Q: What surface does the binder cover? The target is a PBECR2 nuclease fold domain-containing protein from Clostridium.

Target sequence: MGKTSEYMKIGTLTKEIATLKNFKYPGKVYAAPGVLKHIQKHKDKFSKTISNNLLSTMENILNDPDYVGCAPDKEGTSLELIKRIGDNMLLAIQFDTIDNYIYVASLYPITEAKLDNRLNSKRIVKV

Starting 71-residue minibinder: MSLEEMPDEFRELFERVMEEAEDDPEIQGIAEHIKHKVSAAEGNPELQEFYLRAGIEEFEEILRKIEEEQQ

The predicted pose of the binder on its target:
Amino acid sequence: MGKTSEYMKIGTLTKEIATLKNFKYPGKVYAAPGVLKHIQKHKDKFSKTISNNLLSTMENILNDPDYVGCAPDKEGTSLELIKRIGDNMLLAIQFDTIDNYIYVASLYPITEAKLDNRLNSKRIVKV
Amino acid sequence: MSLEEMPDEFRELFERVMEEAEDDPEIQGIAEHIKHKVSAAEGNPELQEFYLRAGIEEFEEILRKIEEEQQ
């Protein structure tokens, strides 16, 4: 099972952050080249600083999020980490139950309206 | 291995997921991750077949959930 050997290690999800939304799997977080390419196709939605520094941006969000959330139907295996870096940037991570590791599913900006709605519905909490 | 080289059933489901989830980057990223595992298993036919079959099932579940949310 050397499937993560070609992936980029983003960082480590701490137990403290994981438990805020009942994510069961603290540990190393990876990004596959194909997912990185997909994120980069939408780089016009990012600031130039973020576009030029995708991996370090993901690491910074992972280590020091402002908000933590989870889609209601994915509790336990999904986590949304949000940090204000100019825009409100959301790093979505997912647990791969087949190969037992955490991977980056997406990175994208969310609007202030969407952030407020998710706070009000308790989908996200402030860290 | 490119998407065009993958079996028709897998490719068509992947494309449906990407179309149905056009505005959902998290689902798109999950689909891309599934595709990448198949591609990375090139050269190991048993593992690749396993990932292809698992991926088909995952895409079908994703599409089922999307349809439920639209009702």

A: Its second and third helices cover target strands bearing E80, Q94, D96, Y101, Y103 and Y108, loops bearing Y7, D73, I98 and D99, and a helix bearing H38. Every structure and outcome here is predicted, and none is measured. Each trial is compared with the template, the best design so far.

Q: Consider A to M at position 54 and E to D at position 69 in the binder. Worth it?

A: Probably not; binding is predicted to fall sharply, with no reliable pose. A54 grazes target I98, and E69 lies near the like-charged target D73. Methionine adds bulk and aspartate keeps the charge, but their effects cannot be separated.

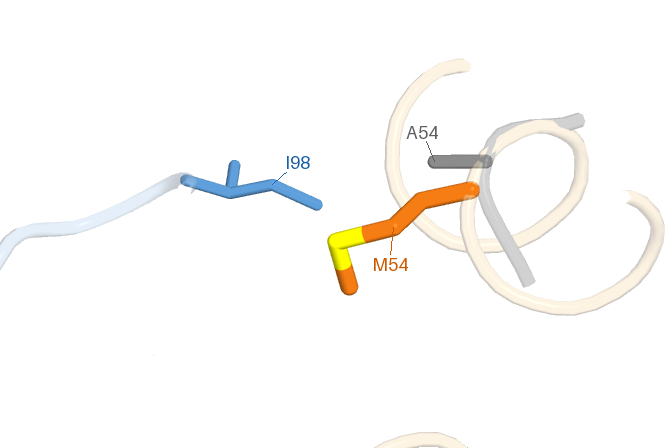
A to M at position 54 near target I98, overlaid on the template's pose, with the old side chain gray, the new orange and target residues blue. Only one of the repeated predictions is pictured each time, with dashes for its possible hydrogen bonds; some don't hold up in repeat predictions, and the text doesn't count them.

Q: Is weaker binding predicted for Q to T at position 28 with K to Y at position 37?

A: Yes, much weaker binding is predicted, and the placement becomes uncertain. Q28 hydrogen-bonds to target H38, while K37 forms salt bridges with target D96 and D99. Tyrosine lacks the charge for those bridges, a plausible but unisolated cause.

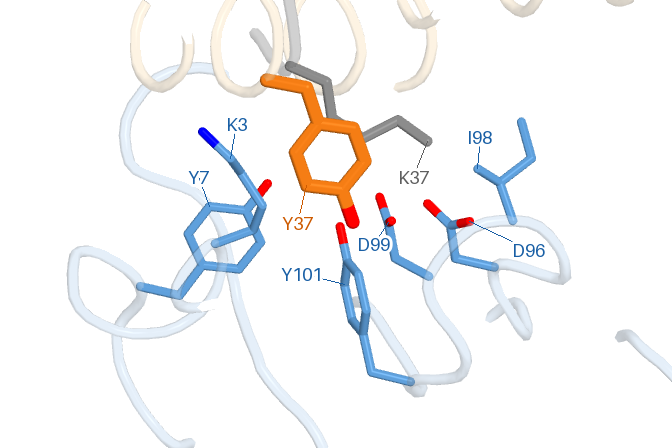
K to Y at position 37, overlaid near target D96 and D99.

Q: Would K to E at position 37 be expected to bind more weakly or more strongly?

A: Far more weakly, the predictions say, with no dependable pose. Glutamate would face target D96 and D99 with their own charge, probably turning attraction into repulsion.

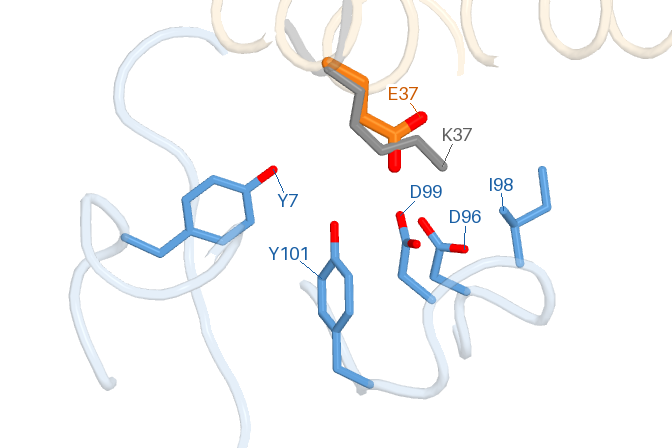
K to E at position 37, overlaid near target D96 and D99.

Q: Does P to A at position 25 with K to R at position 37 do anything to binding?

A: Not really; it is predicted to be neutral, so the template stays. Alanine rests against target Y108 as proline does. Arginine keeps the bridge to target D96 and trades the one to D99 for packing against I98. Retaining positive charge seems to suffice.

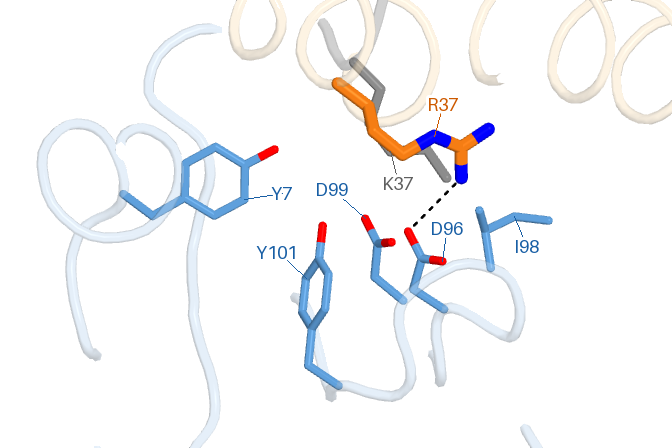
K to R at position 37 beside target D96, I98 and D99.

Q: Judge Q to H at position 28 with E to H at position 32: does predicted binding drop?

A: No, predicted binding holds steady, and neither change is kept. The new H32 lies against target H38 as glutamate does. H28 loses glutamine's hydrogen bond to that residue, which appears dispensable.

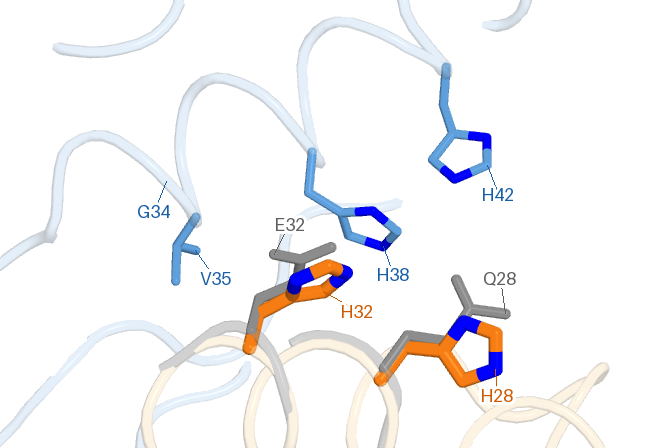
Q to H at position 28 and E to H at position 32 near target H38.

Q: Is H to Y at position 33 predicted to strengthen or weaken binding?

A: To weaken it greatly, leaving no trustworthy pose. Binder H33 nestles among target Y7, Y101 and Y103 and hydrogen-bonds to D96 and Y101. Tyrosine is probably too long to reproduce that fit.

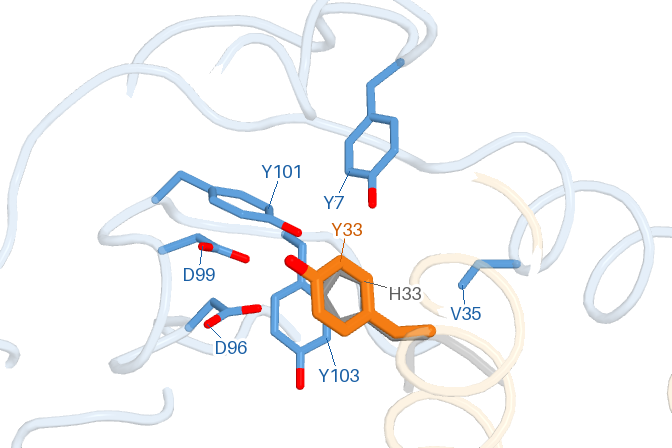
H to Y at position 33, overlaid near target D96, Y101 and Y103.

Q: What about P to A at position 25 with H to M at position 36? Worth it?

A: Not for binding; no difference is expected, and the template stays. Alanine again meets target Y108. Binder H36 lies against target Y7, A32 and P33, whereas methionine only brushes Y7, so that packing seems unnecessary here.

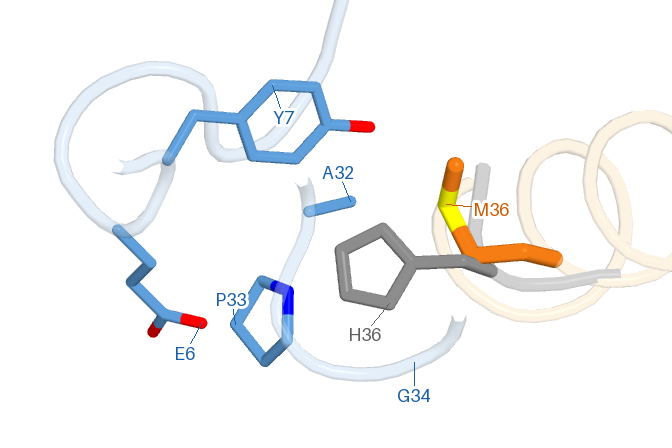
H to M at position 36 near target Y7, A32 and P33.

Q: Is weaker binding expected from E to R at position 26 with F to R at position 50?

A: No, better binding is predicted, and this becomes the template. E26 packs against target A92 and Y108 but sits beside the like-charged E80. R26 instead makes a salt bridge with target D73 and a hydrogen bond to Q94. R50 has less contact with target I98 than phenylalanine does. Better charge matching at 26 is a plausible explanation, though either change may contribute.

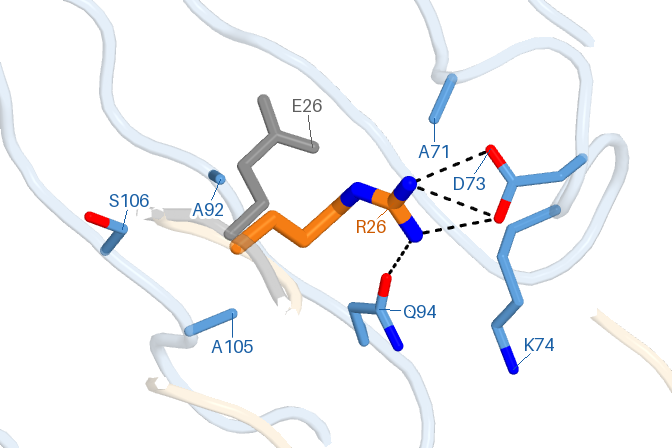
E to R at position 26 near target A71, D73 and Q94.

Q: Would K to D at position 65 be expected to bind more weakly or more strongly?

A: Much more weakly, by prediction, with no settled placement. K65, on the binder's third helix, leans against target D73, which would probably repel an aspartate.

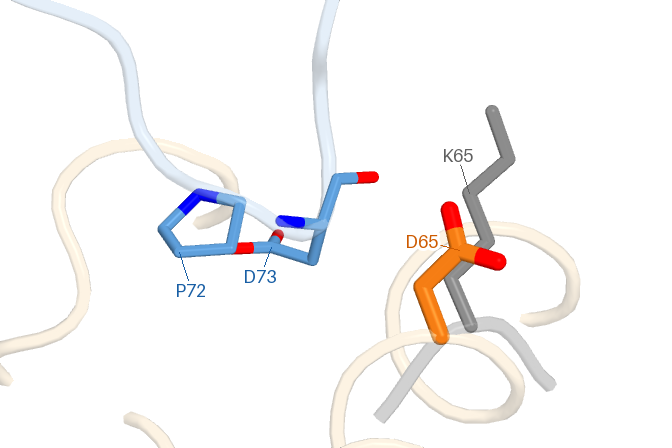
K to D at position 65, overlaid near target P72 and D73.

Q: Does Q to L at position 28 with I to L at position 30 affect binding?

A: Yes, it is predicted to weaken it severely. Q28 and I30 pack against target H38 and Q94 respectively, and the leucines scarcely reach them. Binder R26 and E58 also lose contacts with Q94. Looser packing may be responsible, but neither change is isolated.

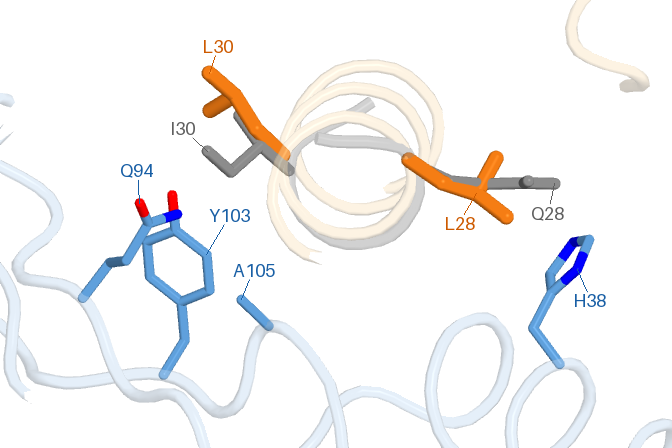
Q to L at position 28 and I to L at position 30 near target H38 and Q94.

Q: Judge K to S at position 37 with Y to A at position 51: does predicted binding drop?

A: Yes, predicted binding drops steeply, and no convincing pose remains. K37 bridges target D96 and D99, while Y51 covers I98 and hydrogen-bonds to D99. The short replacements probably cannot reach these partners.

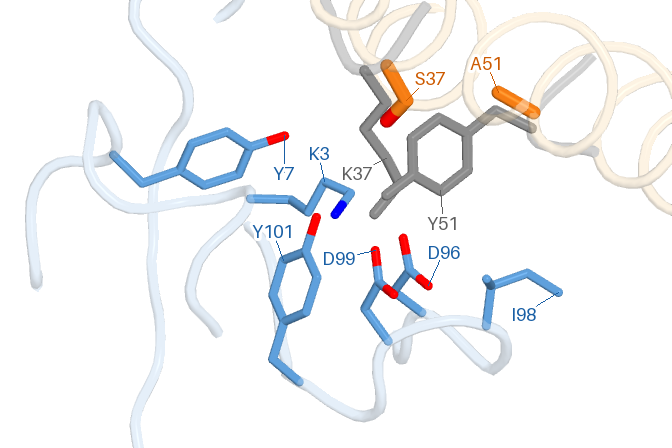
K to S at position 37 and Y to A at position 51, overlaid near target D96, I98 and D99.

Q: Is H to F at position 33 predicted to strengthen or weaken binding?

A: To weaken it greatly, with the pose in doubt. Phenylalanine cannot make histidine's hydrogen bond to target D96. Given the tyrosine result, this site seems to need histidine's small, polar ring.

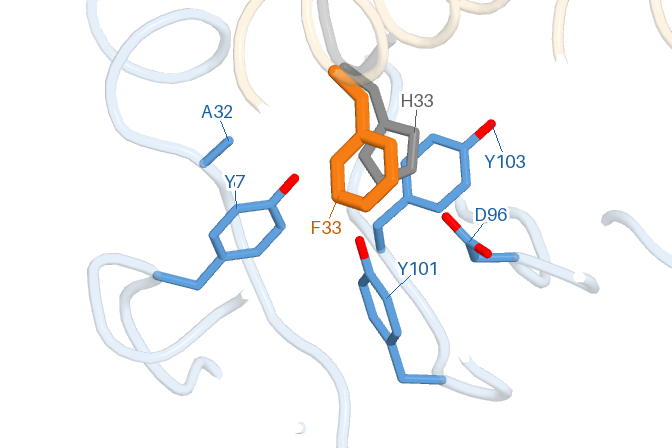
H to F at position 33, overlaid near target D96, Y101 and Y103.

Q: Consider G to Y at position 29 with E to D at position 58. Worth it?

A: Probably not; a large fall in binding is predicted, without a credible pose. G29 lies close to target V35 and A105, where a ring may not fit. E58 bridges target K74 and hydrogen-bonds to Q94, which the shorter aspartate may not reach.

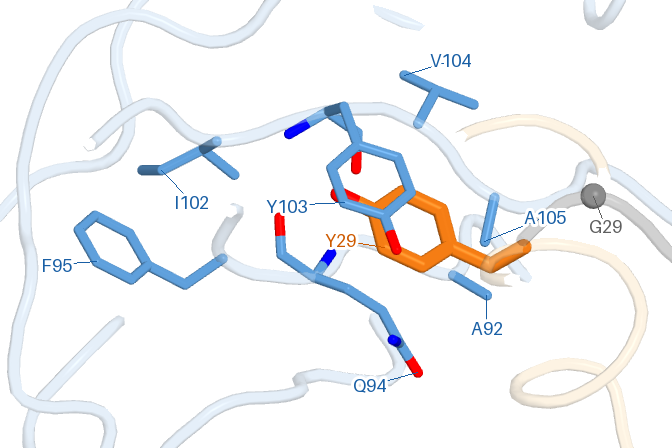
G to Y at position 29, overlaid near target Y103 and A105.

Q: Is weaker binding predicted for A to L at position 54 with E to D at position 58?

A: No, comparable binding is expected, so the template stays. Leucine, like alanine, touches target I98, while D58 loses glutamate's contacts with target K74 and Q94. Unless leucine compensates, that loss is affordable, pointing to tyrosine 29 as the previous trial's problem.

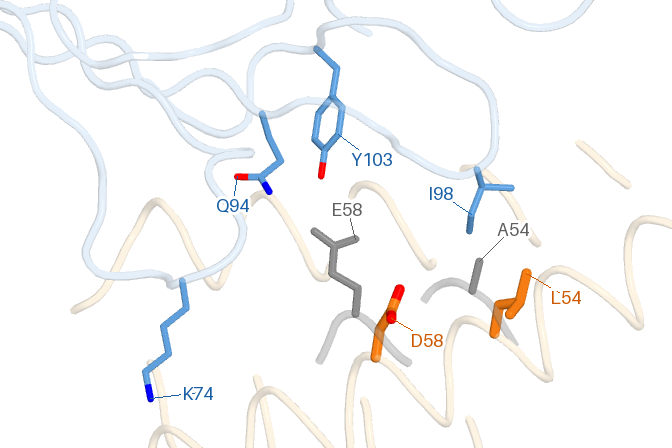
A to L at position 54 and E to D at position 58 near target K74, Q94 and I98.

Q: Would R to K at position 26 be expected to bind more weakly or more strongly?

A: More weakly, according to the prediction. Lysine gives up target D73 and Q94 for a salt bridge with E80, near the like-charged R123. Binder I30, H33 and Y51 also lose some packing. Charge alone seems insufficient; arginine's reach and broader hydrogen-bonding tip may matter.

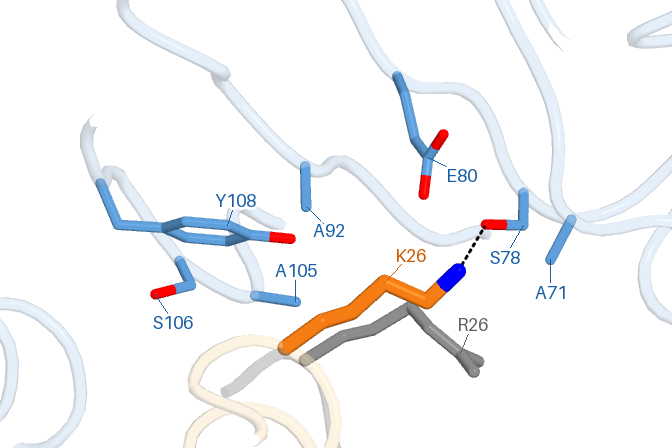
R to K at position 26 near target E80 and A92.

Q: Does Q to T at position 28 do anything to binding?

A: Yes, it is predicted to strengthen it, and this becomes the template. Threonine packs against target H38 as glutamine does, while binder R26 and E58 lose contacts with target Q94. The contacts do not explain the gain. It does suggest that tyrosine 37 caused the loss when paired with this change earlier.

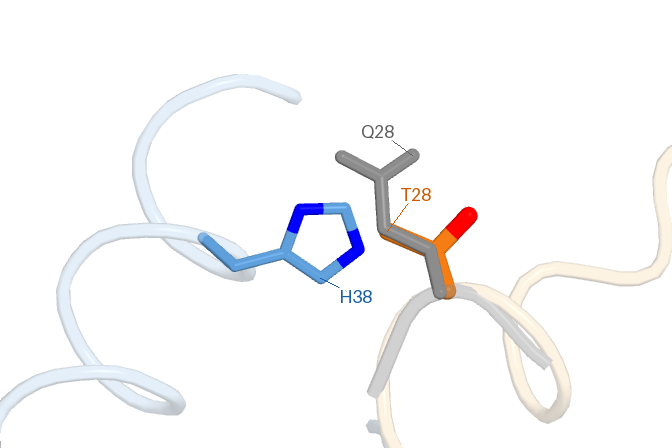
Q to T at position 28 beside target H38.

Q: Judge H to M at position 36 with I to K at position 62: does predicted binding drop?

A: Yes, it is predicted to drop sharply, with no reliable placement. H36 rests on target Y7, and I62 on target D73 and K74. Methionine 36 is tolerated in an earlier trial, so suspicion falls on lysine 62, which replaces a hydrophobic side chain with a positive one beside K74.

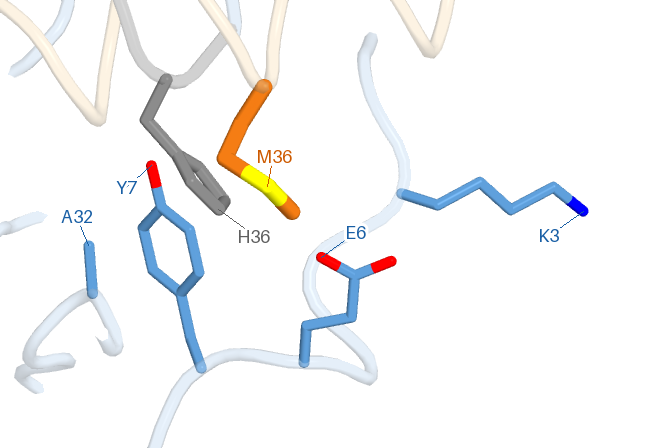
H to M at position 36, overlaid near target Y7.

Q: Is E to R at position 61 predicted to strengthen or weaken binding?

A: To strengthen it, and this becomes the template. E61 has no lasting target contact, whereas arginine forms a salt bridge with target D73, probably outweighing the like charge of nearby K74. Elsewhere, binder R26 gains a bridge to target E80, and hydrogen bonds form from binder H36 to target Y7 and from the P25 backbone to target H38.

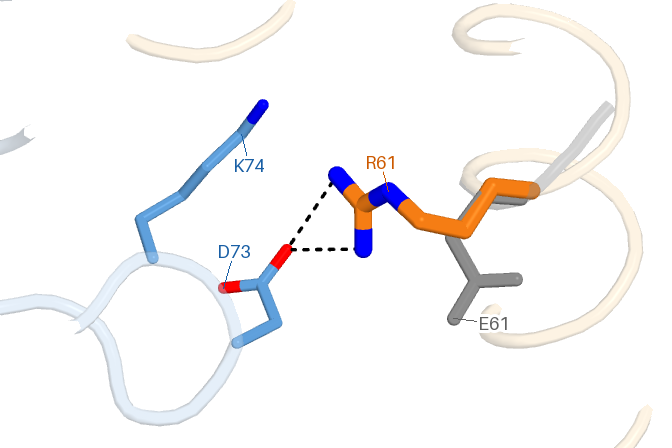
E to R at position 61 near target D73 and K74, with the old binder overlaid on the new pose.

Q: What about I to L at position 30 with K to E at position 37? Worth it?

A: Probably not; binding is predicted to fall steeply, leaving the pose unresolved. I30 only skims target Q94, Y103 and A105, while K37 bridges target D99 and hydrogen-bonds to Y101. The earlier result for glutamate 37 alone suggests that charge reversal is enough to explain this.

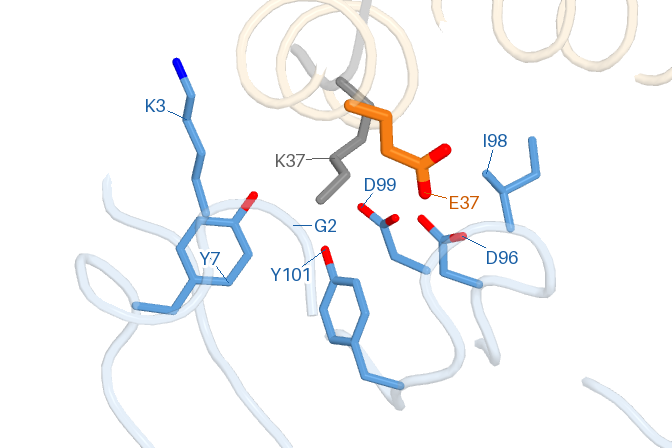
K to E at position 37, overlaid near target D96, D99 and Y101.

Q: Which design comes out best overall?

A: The one carrying E to R at position 26, Q to T at position 28, F to R at position 50 and E to R at position 61. It is predicted to bind far better than the start, with a confidently modelled interface.

Final sequence: MSLEEMPDEFRELFERVMEEAEDDPRITGIAEHIKHKVSAAEGNPELQERYLRAGIEEFERILRKIEEEQQ

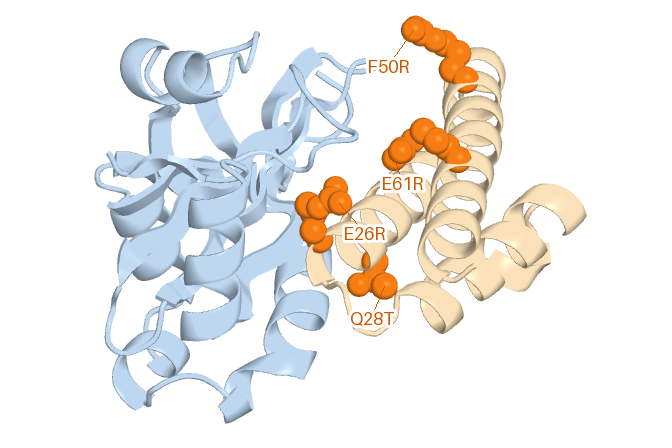
The whole final complex, with the target pale blue, the binder pale orange and side chains differing from the start as orange spheres.

Q: What does this target want from a binder?

A: The predictions favor positive side chains facing its acidic residues: lysine or arginine at 37 by target D96 and D99, arginine rather than lysine at 26 by E80, and R61 and K65 by D73. They favor histidine at 33, hydrogen-bonded to target D96, and threonine at 28, for unclear reasons. Binder Y51, against target I98 and D99, also looks worth keeping, though it is never changed alone.

They disfavor acidic residues at 37 or 65 and larger rings at 33. Less certainly, since these changes come in pairs, they argue against uncharged residues at 37, bulk at 29, leucine at 30 and lysine at 62.